# Designing an antibody Fv against an Aureimonas carrier domain, one change at a time

## The starting design and how it sits

The target is a carrier domain-containing protein from Aureimonas, shown here as a single small domain. Carrier domains ferry intermediates between enzymes on a flexible prosthetic arm. The binder is an antibody Fv, a VH paired with a VL. All structures here are computed models, and every effect on binding is likewise calculated from the modelled interface, not measured.

Target sequence: MNDVTLDAIIQLVADVLEIPAGDLGPDTQGVDLAAWDSFGQVRIVLAAEAQFGVSLTMGEIETAGSIQGLFAAVQAAASRQGRQ

Starting binder: VH: QVQLQQSGAELVKPGASVKISCKASGYDFRGLIINWVKQRPGKGLEWIGQIIFGYGLTNYNGKFKGKATLTADKSSSTAYMQFSSLTSEDSAVYFCAREDFLRPGMFDYWGQGTTLTVSS VL: DIQMTQTTSSLSASLGDRVSISCRASQDIKNRVNWYQQKPDGTVKLLIHYASRLHSGVPSRFSGSGFGTDYSLTITNLEQEDIATYFCQQYYSSPFTFGAGTKLEIK

Residues are numbered sequentially along each chain as shown, not by an antibody scheme.

The VH does most of the work. In CDR-H2, Gln50, Ile52, Leu57 and Asn59 all lie against the target's Phe39. Ile52 also reaches the target's Val42, where Tyr55 joins it, and Leu57 touches Ser38. In CDR-H1, Ile33 rests on the target's Arg43.

CDR-H3 meets the same arginine with charge: Glu99 forms a salt bridge to it, and the backbone of Asp100 hydrogen-bonds to it. Further along the loop, Phe101 sits on the target's Leu46, Ala47 and Ala50, Leu102 on Ala47, and Pro104 against Glu18 and Arg43. The VL adds a smaller patch centered on the target's Glu18, where Arg32 makes a salt bridge and a hydrogen bond, and Tyr91 a hydrogen bond and packing contact.

So the target offers a greasy helical surface flanked by charge. Each round below makes one or more changes to the current lead, which is replaced only when a variant is predicted to bind better.

## Round 1: VH Q50I/E99Y/F101W

Three VH positions change together. Gln50 in CDR-H2 lies on the target's Phe39. In CDR-H3, Glu99 holds the salt bridge to Arg43, and Phe101 covers Leu46, Ala47 and Ala50.

It seems that Q50I/E99Y/F101W, when placed in the current lead, is unfavorable to binding, as far as the model can predict. The starting design remains the lead.

None of the three new side chains settles into a position the model can trust. One plausible contributor is Glu99: tyrosine has no negative charge to offer the target's Arg43. The round cannot separate that loss from the other two changes.

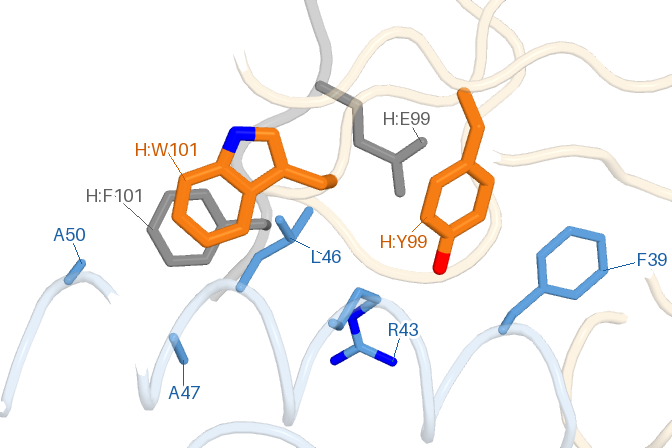
Close-up of VH F101W and E99Y near target residues Phe39, Arg43, Leu46, Ala47 and Ala50, with old side chains gray, new ones orange and the target's residues blue. Each close-up shows one of several predicted models, with close polar atoms joined by dashes; the text goes by what most predictions agree on, which may be fewer bonds.

## Round 2: VH N59H

This round changes a single residue, Asn59 in CDR-H2, whose side chain lies against the target's Phe39.

What happens to predicted binding with N59H is that it goes down. The lead is unchanged.

The model finds no dependable placement for His59, so the old contact with Phe39 cannot be counted on. Histidine is bulkier than asparagine, and the extra size may be hard to accommodate here, though the contacts alone don't prove it.

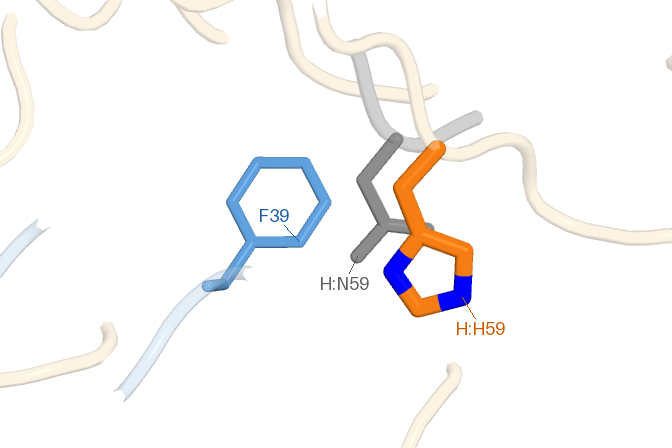
Close-up of VH N59H near target residue Phe39.

## Round 3: VH L57H

Leu57, also in CDR-H2, packs against the target's Ser38 and Phe39. The change to histidine swaps a purely greasy side chain for a polar ring.

A note on L57H: predicted binding goes down. The starting design still leads.

His57 has no well-defined pose in the model. The likely reason is polarity, since leucine can bury itself against Phe39 at little cost, while histidine must give up water to do the same.

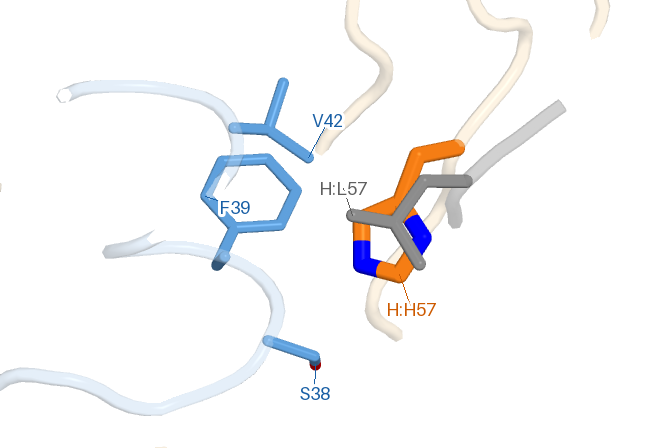
Close-up of VH L57H near target residues Ser38, Phe39 and Val42.

## Round 4: VH P104K

Pro104 sits late in CDR-H3, touching the target's Glu18 and Arg43. Lysine is longer, flexible and positively charged.

The binder bearing P104K outperforms the current lead in the predictions, and so becomes the new lead.

Lys104 keeps its contact with Arg43 but not the one with Glu18. Next to it, the side chain of VH Arg103 gains a hydrogen bond to the backbone of the target's Asp15. A positive charge probably suits this corner because the target has two acids here, Asp15 and Glu18, even though Lys104 pairs directly with neither.

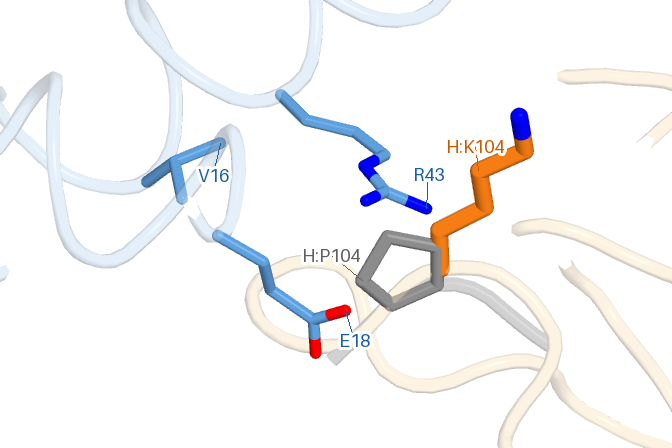
Close-up of VH P104K near target residues Val16, Glu18 and Arg43.

## Round 5: VH N59K/D100E with VL R32L

Three changes go into the P104K lead. VH Asn59 packs on the target's Phe39. VH Asp100, in CDR-H3, now only grazes Arg43. VL Arg32, in CDR-L1, holds Glu18 through a salt bridge and a hydrogen bond to its backbone.

What N59K/D100E/R32L does, basically, is reduce predicted binding, and by a large margin. The P104K design stays in front.

Some contacts actually improve: Lys59 keeps Phe39 and adds a salt bridge to the target's Asp37, and the backbone of Glu100 hydrogen-bonds to Arg43. On the other side, VL Leu32 has only slight contact with Glu18, VL Tyr50 leaves Glu18, and VH Arg103 loses its bond to Asp15. The probable weak point is the VL, where an uncharged leucine cannot answer the target's glutamate, but the three changes are not tested apart.

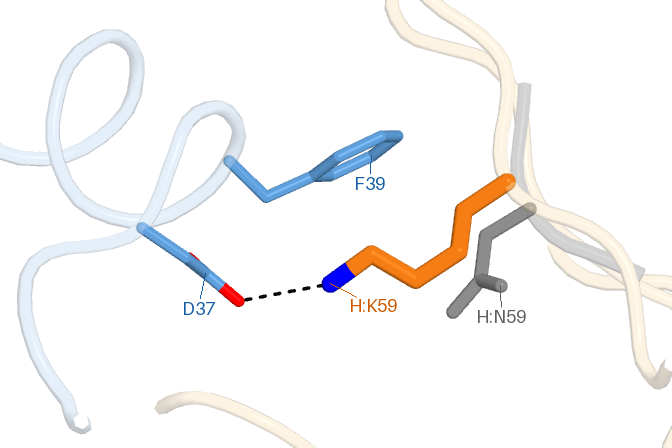
Close-up of VH N59K near target residues Asp37 and Phe39.

## Round 6: VH Y55T

Tyr55, in CDR-H2, lays its ring on the target's Val42. Threonine is much smaller and has no ring.

The Y55T variant is set against the current lead, and its predicted binding to the target is found to be inferior. The lead holds.

Thr55 makes only marginal contact with Val42. The simplest inference is size: the short side chain leaves greasy target surface uncovered.

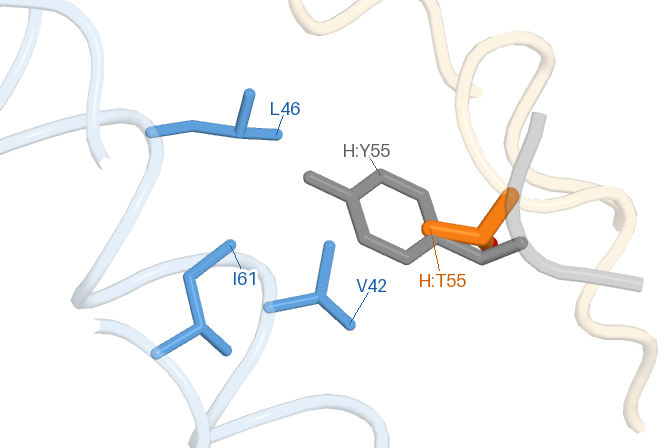
Close-up of VH Y55T near target residues Val42, Leu46 and Ile61.

## Round 7: VH R30Y/Q50L/F101E

Arg30, in CDR-H1, lightly touches the target's Leu46, Glu49 and Ala50. Gln50 rests on Phe39. Phe101 packs on Leu46 and Ala47, and its backbone hydrogen-bonds to Arg43.

It seems that R30Y/Q50L/F101E, when placed in the current lead, is strongly unfavorable to predicted binding. The lead stays as it was.

The model cannot place any of the three new residues with confidence. F101E is a reasonable suspect, because it puts a negative charge where an aromatic ring had covered Leu46 and Ala47. That remains a suspicion, with three changes made at once.

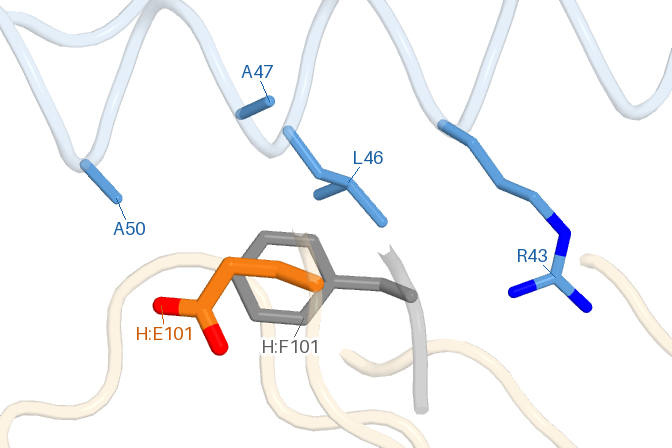
Close-up of VH F101E near target residues Arg43, Leu46, Ala47 and Ala50.

## Round 8: VH D100N/K104P

Both changes fall in CDR-H3. Asp100 has a faint contact with the target's Arg43, and Lys104 packs on that same arginine. K104P puts back the proline of the starting design, while D100N removes a negative charge.

What happens to predicted binding with D100N/K104P is that it goes down. The lead keeps Asp100 and Lys104.

The contacts don't explain this well: the backbone of Asn100 gains a hydrogen bond to Arg43, and Pro104 still packs there. Losing lysine's positive charge near the target's acids would fit, and would agree with round 4, but D100N could also contribute.

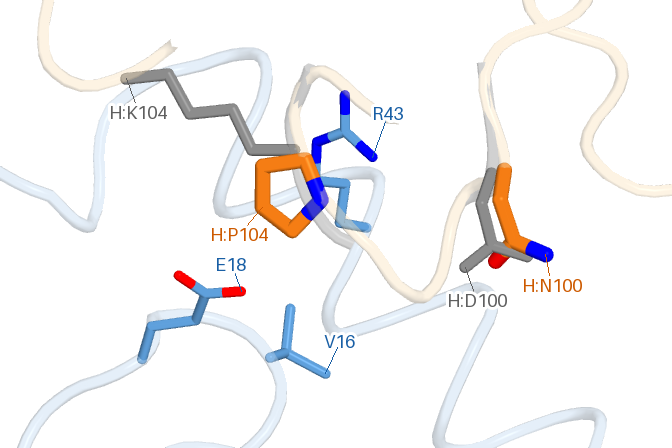
Close-up of VH K104P and D100N near target residues Val16, Glu18 and Arg43.

## Round 9: VL R32K

VL Arg32 is changed alone here. It makes a salt bridge with the target's Glu18 and a side-chain hydrogen bond to that residue's backbone.

A note on R32K: predicted binding stays put. The lead is retained, with arginine at this position.

Lys32 hydrogen-bonds to the backbones of the target's Leu17 and Glu18, although the salt bridge no longer appears. Lysine keeps the positive charge near Glu18, which may be why so little changes.

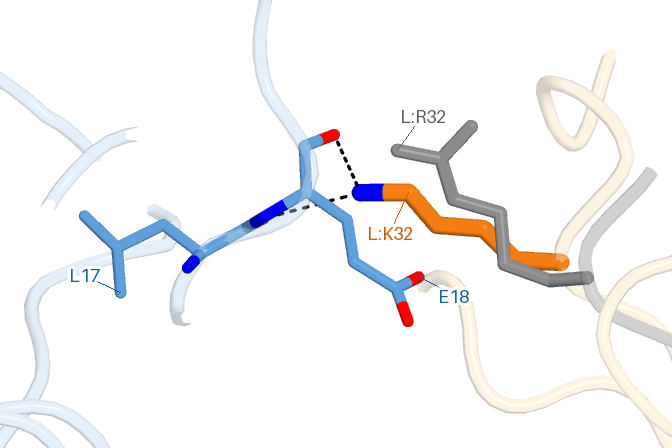
Close-up of VL R32K near target residues Leu17 and Glu18.

## Round 10: VH Y55F with VL Y91R

VH Tyr55 packs on the target's Val42, and Y55F removes only its hydroxyl group. VL Tyr91, in CDR-L3, touches Glu18 and hydrogen-bonds to it; Y91R replaces the ring with a long, positively charged side chain.

The binder bearing Y55F/Y91R outperforms the current lead by prediction, and both changes are carried forward alongside P104K.

Phe55 now reaches Val42, Leu46 and Ile61, and VL Arg91 forms a salt bridge with Glu18. There are losses too: VH Ile33 no longer packs on Arg43, the backbone bond from VH Phe101 to Arg43 goes, and VL Tyr50 leaves Glu18. Better matching of grease to grease and charge to charge probably outweighs them, though the two changes can't be credited separately.

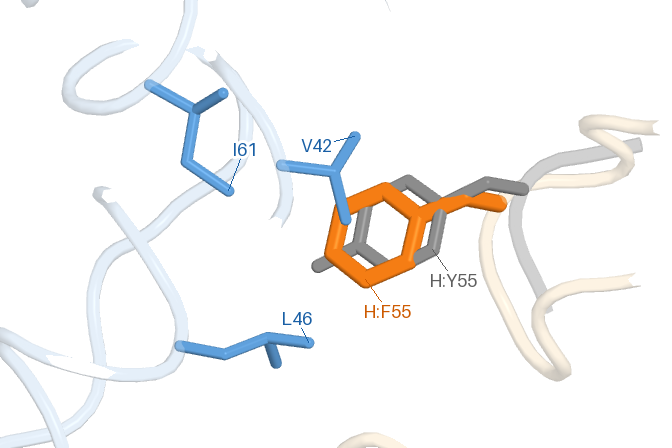
Close-up of VH Y55F near target residues Val42, Leu46 and Ile61.

## Round 11: VH G31I/D100Y with VL R32N

VH Gly31, in CDR-H1, just reaches the target's Leu46. VH Asp100 is in slight contact with Arg43. VL Arg32 packs on Glu18 and forms a salt bridge with it.

What G31I/D100Y/R32N does, basically, is reduce predicted binding. The lead doesn't change.

Ile31 does pack on Leu46, but Tyr100 finds no lasting partner on the target and VL Asn32 has little hold on Glu18. VH Phe101 also leaves Ala50, and VH Arg103 loses its bond to the Asp15 backbone. The likeliest cost is the missing positive charge opposite Glu18, with the other changes still possible contributors.

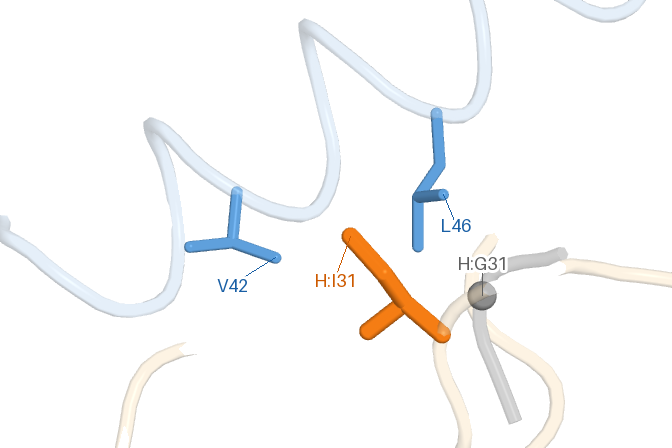
Close-up of VH G31I near target residues Val42 and Leu46.

## Round 12: VH D100L/R103L with VL R32N

VH Asp100 again has only a faint contact with Arg43. VH Arg103 is more engaged, with a salt bridge to the target's Asp15 and a hydrogen bond to its backbone. VL Arg32 pairs with Glu18.

The D100L/R103L/R32N variant is set against the current lead, and its predicted binding to the target is found to be inferior. The lead stands.

Neither leucine holds a stable contact, VL Asn32 scarcely meets Glu18, and VH Phe101 drops Ala50. Two of the changes remove arginines that face target acids, which is probably where the loss arises, though the round doesn't show how it divides.

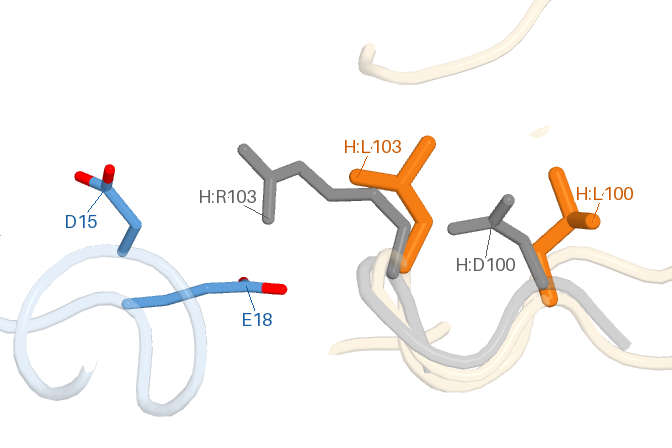
Close-up of VH R103L and D100L near target residues Asp15 and Glu18.

## Round 13: VH I33F/D100N/F107M

Ile33, in CDR-H1, has only slight contact with the target's Arg43, as does Asp100 in CDR-H3. Phe107, at the far end of that loop, has no steady target contact.

It seems that I33F/D100N/F107M, when placed in the current lead, is favorable to predicted binding. All three changes join the lead.

Phe33 now packs on Phe39, Val42 and Arg43. Asn100 touches Arg43 as lightly as before, and Met107 stays clear of the target. VH Phe101 gives up Ala50 and VH Lys104 gives up Arg43. The larger aromatic side chain at position 33 is the plausible source of the gain, but the changes were made together.

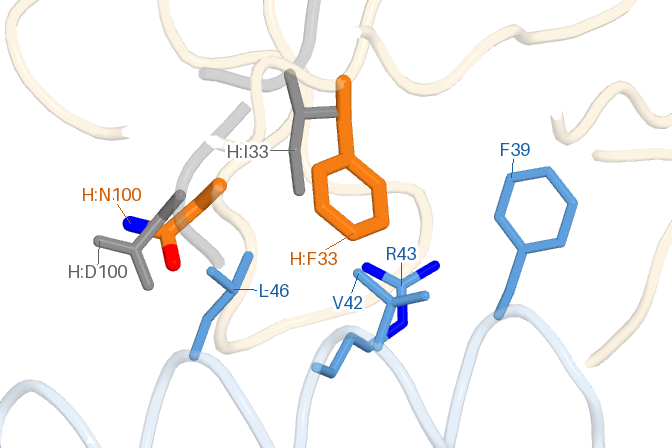
Close-up of VH I33F and D100N near target residues Phe39, Val42, Arg43 and Leu46.

## Round 14: VH Q50N/L102M with VL R91N

VH Gln50 lies on the target's Phe39, and VH Leu102, in CDR-H3, on Ala47. VL Arg91 holds its salt bridge to Glu18.

What happens to predicted binding with Q50N/L102M/R91N is that it goes down. The lead from round 13 stays.

The two VH replacements look respectable: Asn50 keeps Phe39, and Met102 touches both Val16 and Ala47. VL Asn91, however, has no stable contact, and around it VH Arg103 lets go of Glu18 while VL Arg32 loses its hydrogen bond to the Glu18 backbone. Neutral asparagine cannot replace arginine's charge opposite glutamate, which probably explains at least part of the drop.

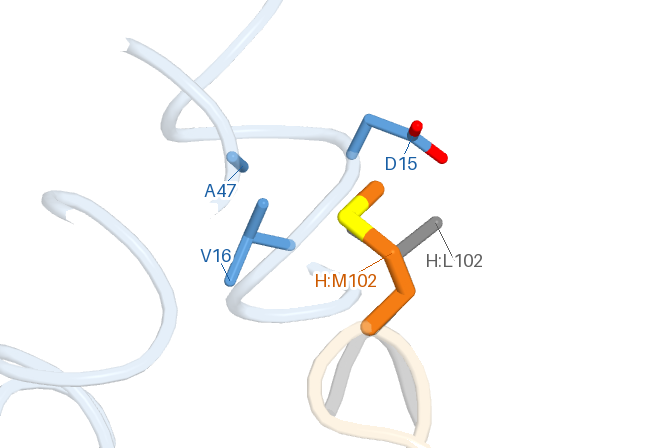
Close-up of VH L102M near target residues Asp15, Val16 and Ala47.

## Round 15: VH L102F

Leu102 is now changed by itself, from one greasy side chain to a larger, aromatic one. It packs on the target's Ala47.

A note on L102F: predicted binding stays put. Leucine remains in the lead.

Phe102 touches Val16 as well as Ala47, yet the added contact brings no predicted gain. The position seems to accept either greasy side chain.

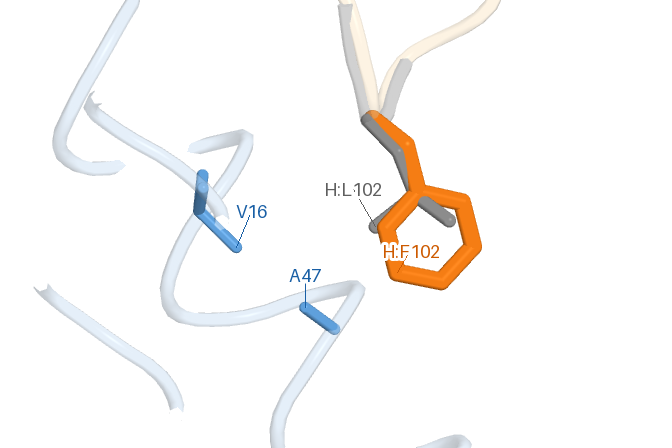
Close-up of VH L102F near target residues Val16 and Ala47.

## Round 16: VH F33Y/I52A/F55G

All three residues face the greasy part of the target. Phe33 packs on Phe39, Val42 and Arg43; Ile52 on Phe39 and Val42; and Phe55 on Val42.

The binder bearing F33Y/I52A/F55G underperforms the current lead by a wide margin in the predictions. The lead is untouched.

The model has no firm placement for any of the replacements. I52A and F55G strip away most of two greasy side chains, so lost coverage of Phe39 and Val42 is the natural explanation. The share due to F33Y is unknown.

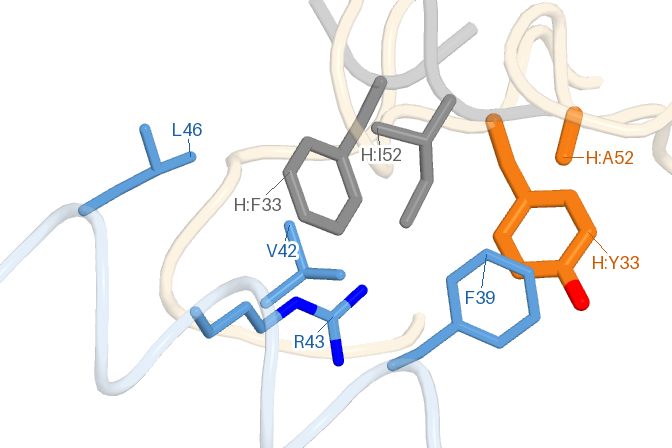
Close-up of VH F33Y and I52A near target residues Phe39, Val42, Arg43 and Leu46.

## Round 17: VH F33I with VL R91Y

Both changes bring back residues of the starting design. VH Phe33 covers the target's Phe39, Val42 and Arg43, and VL Arg91 pairs with Glu18.

What F33I/R91Y does, basically, is reduce predicted binding. The lead keeps Phe33 and Arg91.

Ile33 retains only a light touch on Arg43. VL Tyr91 packs on Glu18 and hydrogen-bonds to it, and VL Tyr50 returns to Glu18, but VH Arg103 loses its salt bridge and packing there. Isoleucine's smaller reach over Phe39 and Val42 probably matters, as may the charge lost from the VL; the round doesn't tell them apart.

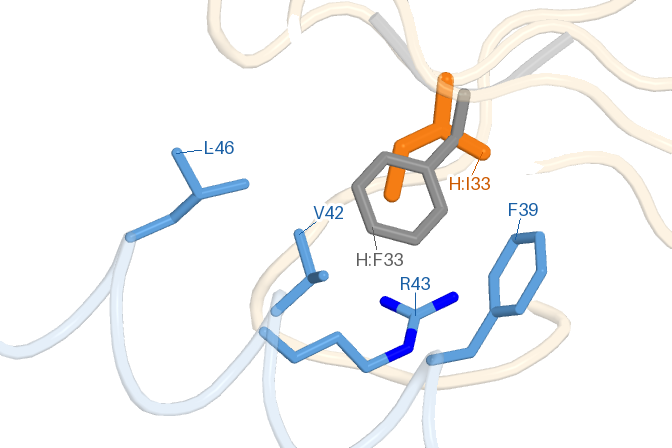
Close-up of VH F33I near target residues Phe39, Val42, Arg43 and Leu46.

## Round 18: VH I52Q/L102D

Ile52 packs on the target's Phe39 and Val42, and Leu102 on Ala47. The changes put a polar side chain at the first position and a negatively charged one at the second.

The I52Q/L102D variant is set against the current lead, and its predicted binding to the target is found to be far inferior. The lead is kept.

Gln52 holds Val42 but not Phe39, and Asp102 has no settled contact. VH Phe55 gains Ile61 and VH Leu57 gains Val42, but VH Phe33 leaves Val42, VH Arg103 loses its salt bridge to Asp15 and its packing on Glu18, and VL Arg91 ends up near the like-charged Arg43. Polarity and charge are probably poor substitutes for grease at these two positions.

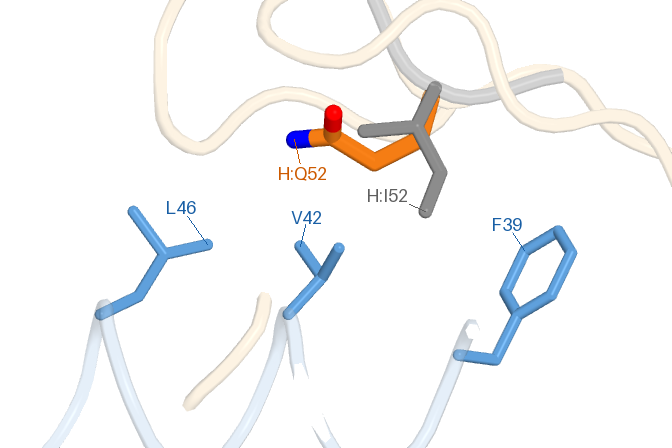
Close-up of VH I52Q near target residues Phe39, Val42 and Leu46.

## The best design

The overall best is the lead from round 13. It carries VH I33F, Y55F, D100N, P104K and F107M, with VL Y91R, and is predicted to bind far better than the starting design. Confidence in its modelled interface is moderate.

Final binder: VH: QVQLQQSGAELVKPGASVKISCKASGYDFRGLFINWVKQRPGKGLEWIGQIIFGFGLTNYNGKFKGKATLTADKSSSTAYMQFSSLTSEDSAVYFCARENFLRKGMMDYWGQGTTLTVSS VL: DIQMTQTTSSLSASLGDRVSISCRASQDIKNRVNWYQQKPDGTVKLLIHYASRLHSGVPSRFSGSGFGTDYSLTITNLEQEDIATYFCQQRYSSPFTFGAGTKLEIK

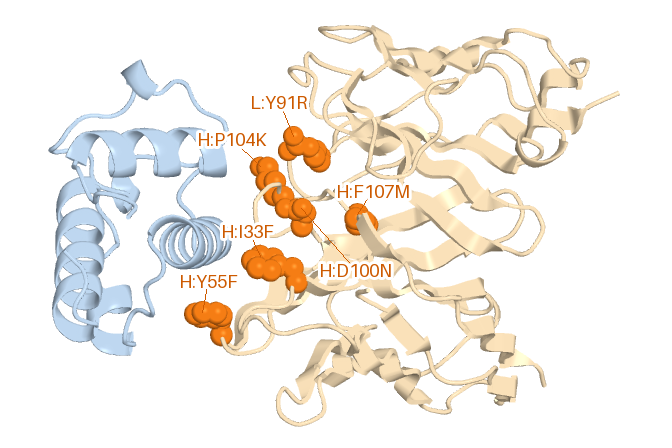
The whole final complex, with the target pale blue, the binder pale orange and the side chains that differ from the start shown as orange spheres.

## What this target wants from a binder

The predictions favor a greasy VH surface over the target's Phe39, Val42, Leu46 and Ala47. Positions 33 and 55 appear to want large aromatic side chains, and 52 and 57 branched aliphatic ones. Y55T and L57H each lower predicted binding on their own; the evidence at 33 and 52 comes from combined changes. Position 102 takes leucine or phenylalanine equally well, while aspartate there appears only in a badly losing pair. Phe101 is best left alone, since both replacements tried belong to losing sets.

Around this surface, charge should be matched. The target's Asp15 and Glu18 favor positive partners: VH Arg103, and VL residues 32 and 91. At VL 32, lysine does as well as arginine, whereas every set with a neutral residue there loses. Lysine at VH 104 helps on its own, even without a direct acid partner. VH Glu99 suits the target's Arg43, and VH Arg30 in the final model pairs with the target's Glu49, though each was replaced only within a losing set.

At VH 59, asparagine is the safest choice: histidine alone is worse, and lysine sits in a losing set despite its new salt bridge. Gln50 likewise has no successful replacement, though none was tested alone. Asn100 appears in both a losing and a winning set, so its own effect is unresolved, as is that of Met107, which doesn't touch the target.

What to avoid, then, is shrinking or polarizing the greasy center, or neutralizing the arginines that face the acids. Nor does an added contact guarantee a gain, as L102F shows.